The target was the large ribosomal subunit protein bL21 from Pectobacterium carotovorum subsp. carotovorum. Its binding site lay across a set of strands and their adjoining loops.

Target sequence: MYAVFQSGGKQHRVSEGQTVRLEKLDIATGEAVEFDQVLMVANGEEIKIGVPFVDGGKIKAEVVAHGRGEKVKIVKFRRRKHYRKQAGHRQWFTDVKITGISA

Starting minibinder, 91 residues: DKILARKLNRILQKLKRIAKKAGVKKILIMTKNAIIIVKMISDNPEYGEEDLRNMKIIIKQIINKLIKALKDKKDKKEAIKVRNKFLKIIQ

In silico complex, binder last:
Amino acid sequence: MYAVFQSGGKQHRVSEGQTVRLEKLDIATGEAVEFDQVLMVANGEEIKIGVPFVDGGKIKAEVVAHGRGEKVKIVKFRRRKHYRKQAGHRQWFTDVKITGISA
Amino acid sequence: DKILARKLNRILQKLKRIAKKAGVKKILIMTKNAIIIVKMISDNPEYGEEDLRNMKIIIKQIINKLIKALKDKKDKKEAIKVRNKFLKIIQ
């Protein structure tokens, strides 16, 4: 059984027990979160597709970590540069573990 | 297989045009979601035969709903042509 849901304007294919990296959520590590923007649920040959979201579609998850995106590497044969981290621009993410899929 | 996913996307684009032209909003939304999912399958080599089988089921559902919802005879004939092409692809 798997689902496709939308978070942070991106689509994610997930199964129960999977860890997925999302756009940052303001939810503490260890806390439960639910997602209701479910585009599709597949359970064997029983397929539900959203209009725009699957009625009763829900992804249950637990926040497992927050972090920042990795730095861009610079080509070394030229003078070494770090790409500037933009003011007010952060590449934060939230990893969640999928604990349940229902529809 | 990427070839199958590309063919299914072409079917979905034809269904999208028919649904949009005819103003069948619910079916247009279903078709747009299916296009998103077919693109995910095409872009990720980890997705496989189960995902493509599921897309065949979804596209069949969309085609059947579209043909039932269309009132104009010319639009119905266009959708039936797309159904026949889809059936050839999945033989």

Structures and outcomes alike were computed, not measured, with each change judged by how a prediction model rated the interface.

The starting binder, which served as the first lead, used its second and third helices. Helix 2 ran from target Val51 and Pro52 across to target Val4, Gln11 and Arg13, while helix 3 lay against a patch including target Tyr2, Ile47 and Ile49. All substitutions were in the binder, and each design was built from, and compared with, the current lead.

Design 1 combined p.Asn33Met in helix 2 with p.Ile58Trp in helix 3. Asn33 had rested on target Ile49 and hydrogen-bonded to the backbone of Gly50 and Pro52, while Ile58 had touched target Met40, Ile47 and Ile49. The design ranked far lower. The binder could not be placed reliably, so lost hydrogen bonds and crowding by tryptophan remained only possible explanations.

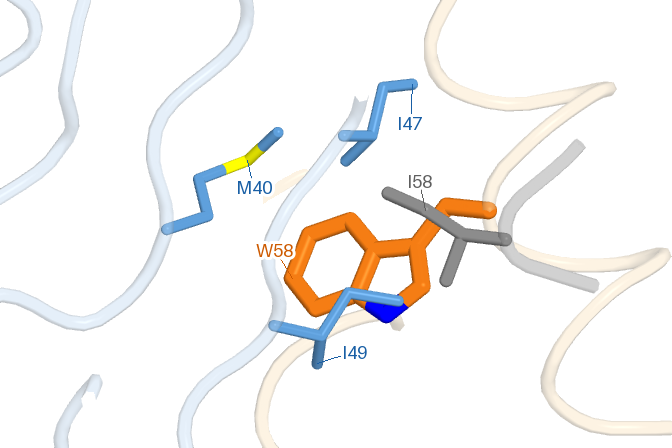
Binder p.Ile58Trp, with the old side chain gray, the new one orange and target Met40, Ile47 and Ile49 blue. Each close-up shows one of several predicted models, with close polar atoms joined by dashes; the text counts only contacts that most of the models share.

Design 2 carried p.Met40Tyr, p.Tyr47Gln and p.Glu50Tyr. Binder Met40, in helix 2, had lain against target Val4, Gln11 and Arg13; loop residue Tyr47 had no lasting partner, and Glu50 in helix 3 had grazed target Tyr2. The modelled interface deteriorated sharply. Tyr40 kept only Arg13, Gln47 hydrogen-bonded to that arginine, and Tyr50 reached target Tyr2 and the Gly44 backbone. Binder Ile57 also left target Glu45. The new contacts apparently did not repay the lost packing.

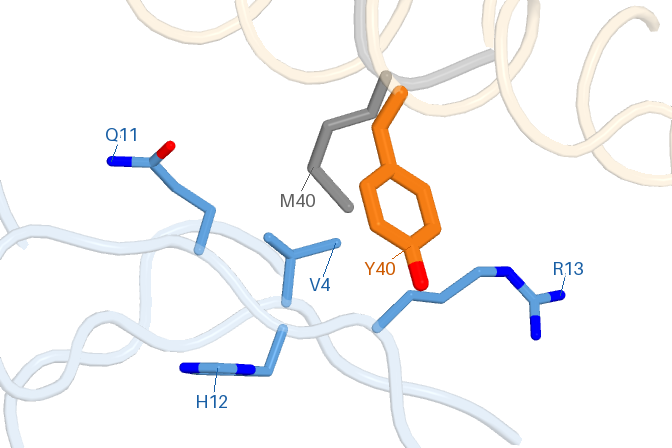
Binder p.Met40Tyr beside target Val4, Gln11, His12 and Arg13.

Design 3 made p.Ile58Val alone, where isoleucine had met target Met40, Ile47 and Ile49. It was predicted to bind more tightly and became the current lead. Valine kept both target isoleucines but gave up the methionine, and binder Met40 gained target His12. A slightly smaller hydrophobic side chain may have let the helices settle more comfortably.

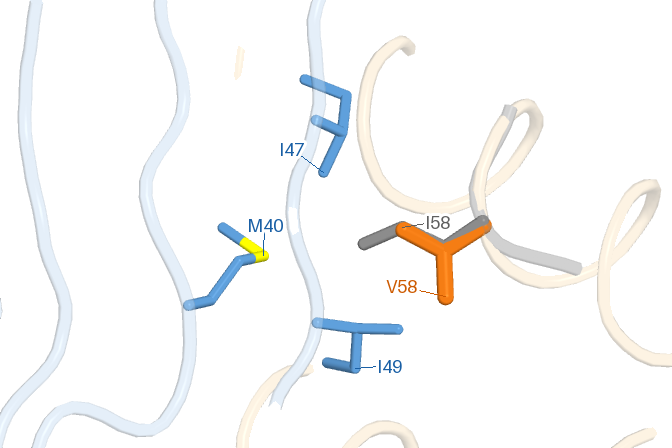
Binder p.Ile58Val with target Met40, Ile47 and Ile49.

Design 4 introduced p.Ala34Glu in helix 2, where alanine had only brushed target Ile49. The substitution was computed to be unfavorable. Glu34 found no stable partner, although binder Glu50 gained target Tyr2 and binder Arg53 bonded to the target Gly44 backbone. The contacts did not explain the result, but an unpaired charge beside a hydrophobic patch may have been costly.

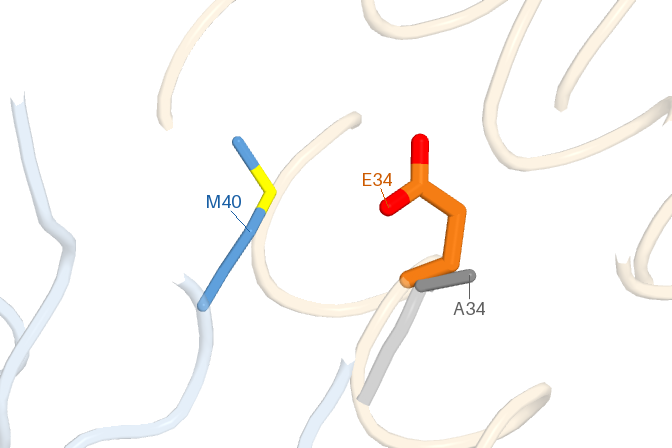
Binder p.Ala34Glu near target Met40.

Design 5 brought together p.Lys26Tyr, p.Met40Lys and p.Glu50Asp. Lys26 in helix 2 had touched target Val51, binder Met40 had covered target Val4, Gln11, His12 and Arg13, and Glu50 had skimmed target Tyr2 and Arg13. Predicted binding was much weaker. Tyr26 retained Val51, Asp50 made no lasting contact, and Lys40 held only Gln11, including a backbone hydrogen bond. Trading methionine's packing for a positive charge near target Arg13 was a plausible cause, though not an isolated one.

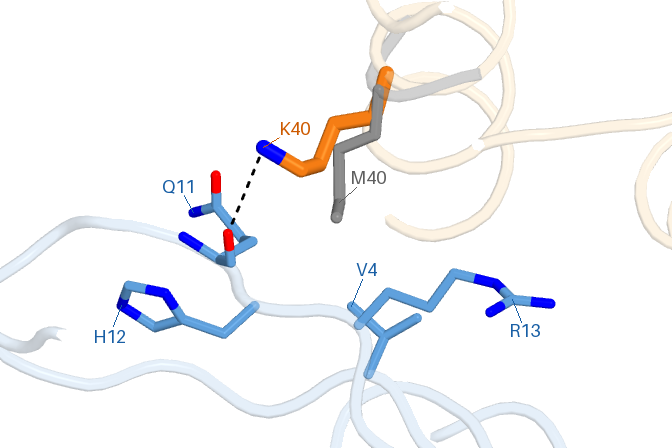
Binder p.Met40Lys with target Val4, Gln11, His12 and Arg13.

Design 6 tested p.Asn33Asp, replacing the amide that had bonded to the backbone of target Gly50 and Pro52. Its rank was essentially unchanged, and the current lead stayed. Asp33 lay against target Ile49 and Pro52 without those bonds. Binder Met40 lost target His12, while binder Glu50 gained a salt bridge to target Arg13, which perhaps offset the losses.

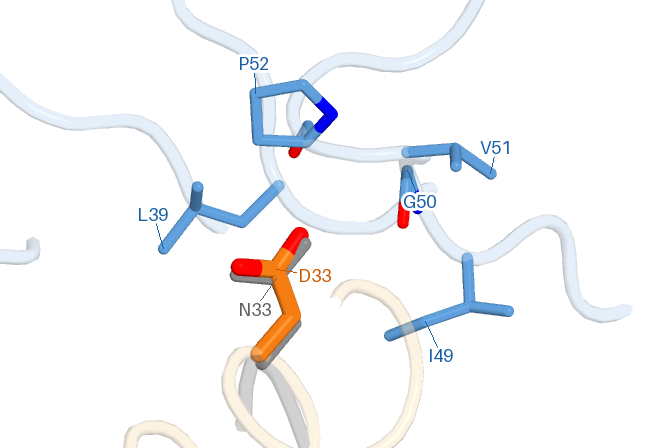
Binder p.Asn33Asp beside target Leu39, Ile49, Gly50, Val51 and Pro52.

Design 7 made p.Asn33Gln, lengthening the same backbone-bonding amide. It was predicted to bind about as well and was not adopted. Gln33 touched target Ile49 and Pro52 and kept the bond to Pro52. Binder Glu50 again paired with target Arg13, and binder Met40 again lost target His12. Asparagine's exact bonding pattern thus seemed dispensable.

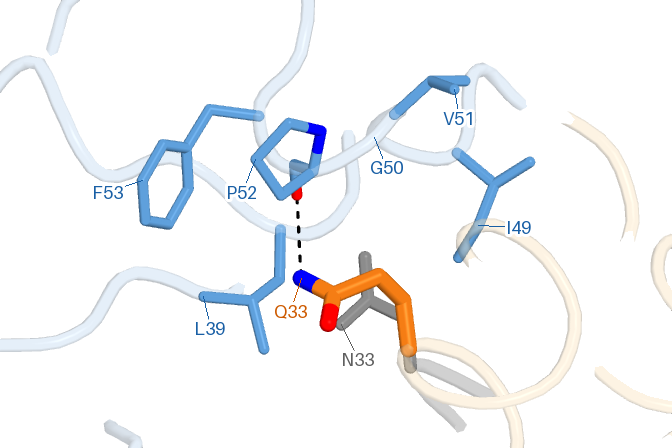
Binder p.Asn33Gln with target Leu39 and Ile49 through Phe53.

Design 8 paired p.Ala5Val with p.Asn54Asp. Ala5 in helix 1 had made no regular contact, whereas Asn54 in helix 3 had hydrogen-bonded to target Tyr2 and touched Ile47. The modelled interface improved, and both substitutions entered the current lead. Asp54 kept those contacts and also packed against Tyr2, while binder Asp51 lost its bond to that tyrosine. Val5 stayed out of the interface, so a carboxylate accepting the tyrosine's hydrogen bond was the likelier, though unproven, contributor.

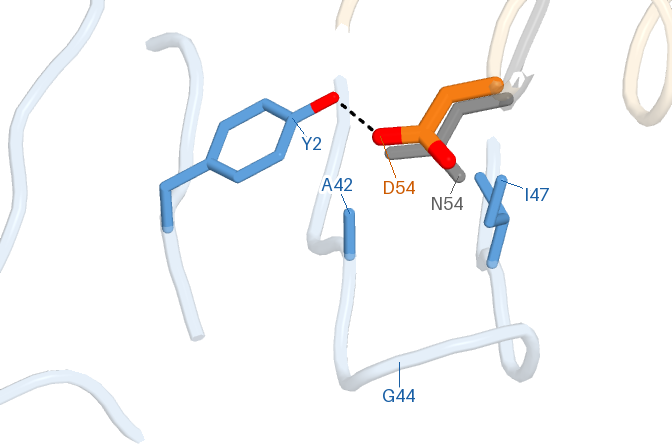
Binder p.Asn54Asp among target Tyr2, Ala42, Gly44 and Ile47.

Design 9 carried p.Met40Tyr and p.Asp54Tyr. In the current lead, binder Met40 had touched target Val4, Gln11 and His12, and Asp54 had engaged target Tyr2 and Ile47. This pair ranked far lower. Tyr40 touched target Gln11 and Arg13 but missed Val4. Tyr54 lay against target Tyr2, Ala42 and Ile47, leaving the Tyr2 hydrogen bond to binder Asp51. Either ring may have been too bulky for its site.

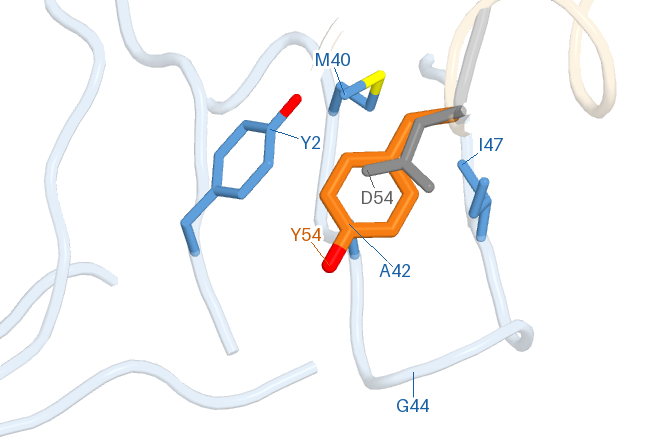
Binder p.Asp54Tyr with target Tyr2, Met40, Ala42, Gly44 and Ile47.

Design 10 combined p.Lys26Asp, p.Tyr47Trp and p.Asp51Gly. Lys26 had touched target Val51, Tyr47 had by now come to rest on target Arg13, and Asp51 had formed a salt bridge with that arginine. The design was predicted to bind better and became the current lead. Asp26 kept Val51, Trp47 spread over target Tyr2, Val4 and Arg13, and Gly51 just grazed Tyr2. Binder Glu50 packed against Tyr2 and took over the salt bridge. The broader ring, perhaps given room by glycine, offered a likely explanation, but the substitutions were not tested separately.

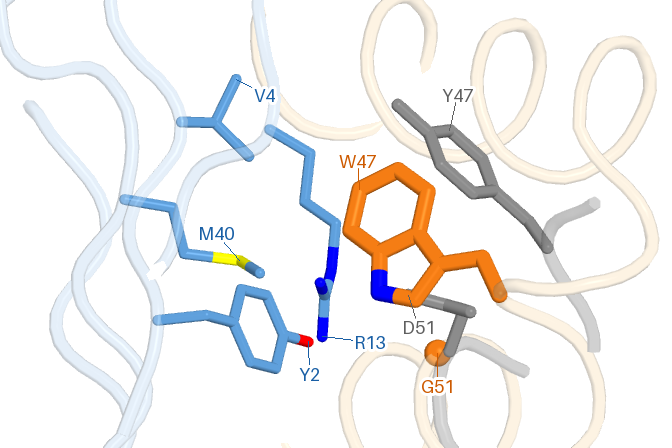
Binder p.Tyr47Trp and p.Asp51Gly with target Tyr2, Val4, Arg13 and Met40.

Design 11 made p.Ile36Asp, p.Asp54Glu and p.Val58Ile. Ile36 in helix 2 had leaned on target Gln11, Asp54 on target Tyr2 and Ile47, and Val58 on target Ile47 and Ile49. The set was computed to be strongly unfavorable. Asp36 scarcely reached Gln11, Ile58 exchanged Ile49 for target Met40, and Glu54 added a salt bridge to target Arg13. Binder Trp47 lost target Val4, and binder Glu50 lost target Tyr2, suggesting that the longer side chains disturbed neighboring packing.

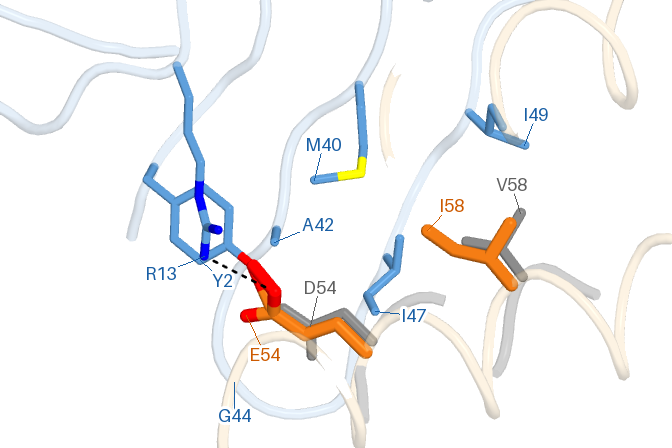
Binder p.Asp54Glu and p.Val58Ile with target Tyr2, Arg13, Met40, Ile47 and Ile49.

Design 12 introduced p.Met30Lys, p.Met40Leu and p.Glu50Lys. Met30 in helix 2 had covered target Ile49 and Val51, binder Met40 had spanned target Val4 and Gln11 through Arg13, and Glu50 had engaged target Tyr2 and Arg13. It was predicted to bind more weakly. Lys30 kept its partners, but Leu40 reached only Val4 and Gln11, and Lys50 disengaged. The lost salt bridge and leucine's shorter reach probably outweighed a new contact between binder Met55 and target Met40.

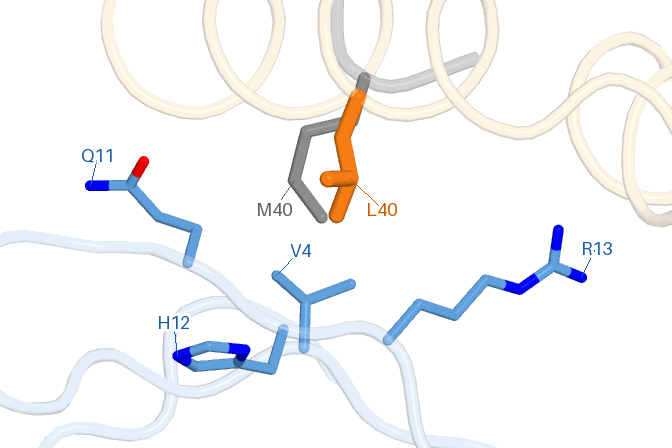
Binder p.Met40Leu beside target Val4, Gln11, His12 and Arg13.

Design 13 tested p.Asp54Gln alone, where aspartate had hydrogen-bonded to target Tyr2 and packed against it and Ile47. The modelled interface deteriorated markedly. Gln54 made the same contacts, so these did not explain the drop. The extra length, the missing charge or both may have suited this site poorly.

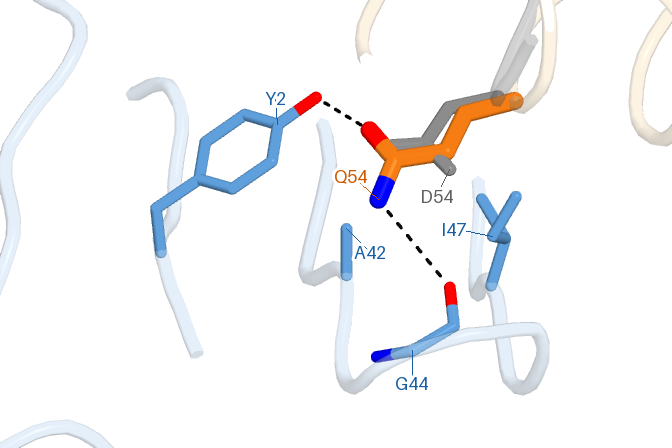
Binder p.Asp54Gln among target Tyr2, Ala42, Gly44 and Ile47.

Design 14 carried p.Met30Phe, p.Asn33Glu and p.Glu50Ala. Met30 and Asn33 had together held the target stretch from Ile49 to Pro52, and Glu50 had met target Tyr2 and Arg13. It ranked far below the current lead. No dependable binding arrangement emerged. Alanine could not have kept the salt bridge, and added bulk and charge at the target loop may have compounded that loss.

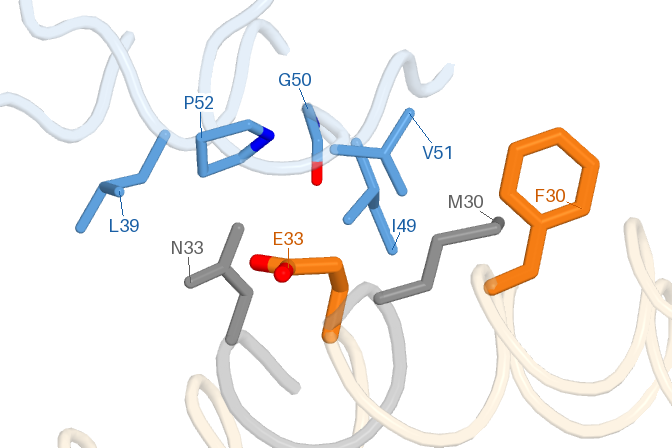
Binder p.Asn33Glu and p.Met30Phe with target Leu39 and Ile49 through Pro52.

Design 15 paired p.Asn33Arg with p.Asp54Glu, replacing residues that had hydrogen-bonded to the target's Gly50 and Pro52 backbone and to its Tyr2, respectively. It was predicted to bind far worse. The binder's placement was too uncertain to assign contacts, but both side chains had grown longer and may have overshot their partners.

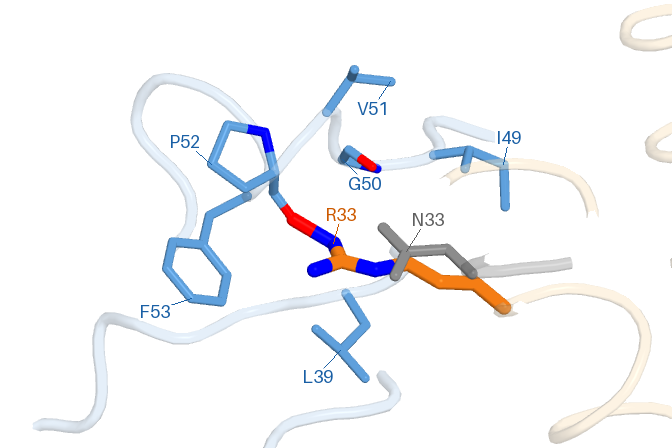
Binder p.Asn33Arg near target Leu39 and Ile49 through Phe53.

Design 16 combined p.Asn33Ala, p.Glu50Gln and p.Asp54Val. The old residues had bonded to the target's loop backbone, Arg13 and Tyr2, respectively. The combination was computed to be highly unfavorable. Again the model gave no trustworthy complex, possibly because polar anchors had been removed from both helices at once.

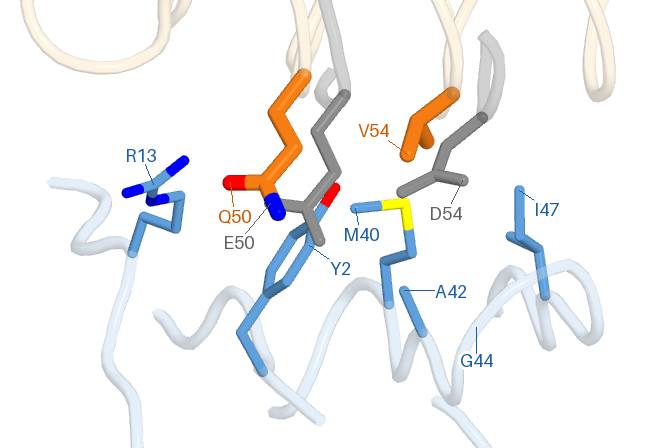
Binder p.Asp54Val and p.Glu50Gln with target Tyr2, Arg13, Ala42 and Ile47.

Design 17 made p.Ile29Arg, p.Glu50Gln and p.Met55Leu. Ile29 in helix 2 had rested on target Val51 and Pro52, Glu50 had engaged target Tyr2 and Arg13, and Met55 in helix 3 had brushed target Met40. It ranked about level with the current lead and was not kept. Arg29 retained both partners, Gln50 lost the salt bridge and only grazed Tyr2, and Leu55 had no persistent contact. New packing of binder Asn33 and Ile36 against target Leu39, and binder Ile37 against target Val4, may have compensated.

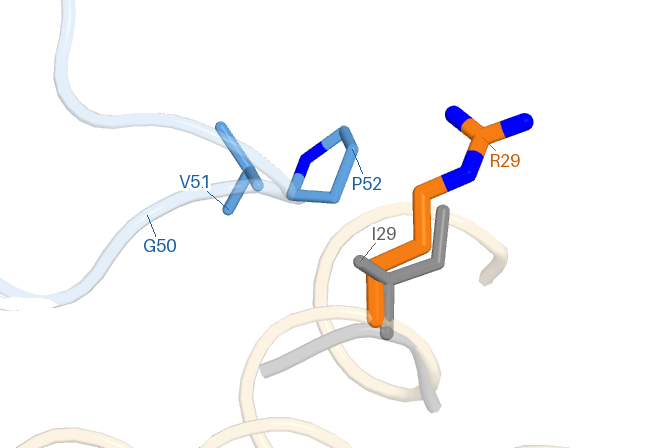
Binder p.Ile29Arg beside target Gly50, Val51 and Pro52.

The best overall was design 10, which had accumulated p.Ala5Val, p.Lys26Asp, p.Tyr47Trp, p.Asp51Gly, p.Asn54Asp and p.Ile58Val. It ranked far higher than the start, and its interface was predicted with confidence.

Final sequence: DKILVRKLNRILQKLKRIAKKAGVKDILIMTKNAIIIVKMISDNPEWGEEGLRDMKIVIKQIINKLIKALKDKKDKKEAIKVRNKFLKIIQ

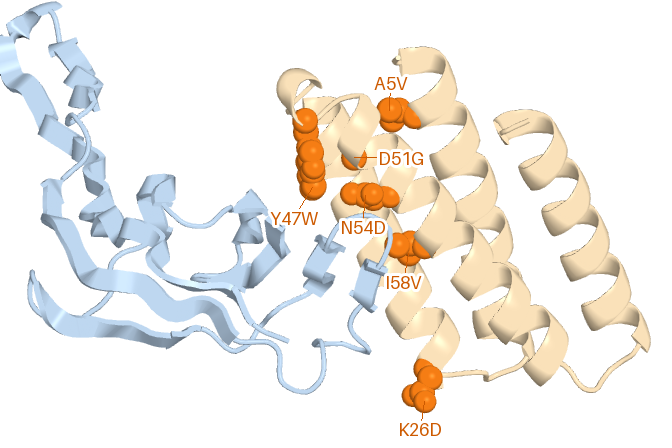
The final complex, with the target pale blue, the binder pale orange and side chains that differ from the start as orange spheres.

The predictions favored a largely hydrophobic binder face with a few well-placed polar groups. Binder Ile29 and Met30 covered the target loop around Val51, Ile36 and Ile37 met target Gln11 and Met40, and Ile57 and a compact valine at 58 lay over target Ile47. Around target Tyr2, Val4 and Arg13, the preferred set was a flexible methionine at binder position 40, tryptophan at 47 alongside glycine at 51, and a short carboxylate at 54. Glutamate at 50 paired with target Arg13, although glutamine was tolerated in one combination. Position 33 accepted asparagine, aspartate or glutamine.

The clearest things to avoid, each tested alone, were glutamine at binder position 54 and glutamate at 34. The predictions also disfavored every design that replaced binder Met40 or Asp54, enlarged Val58, or put methionine, glutamate, arginine or alanine at 33, though most of that evidence came from combined substitutions.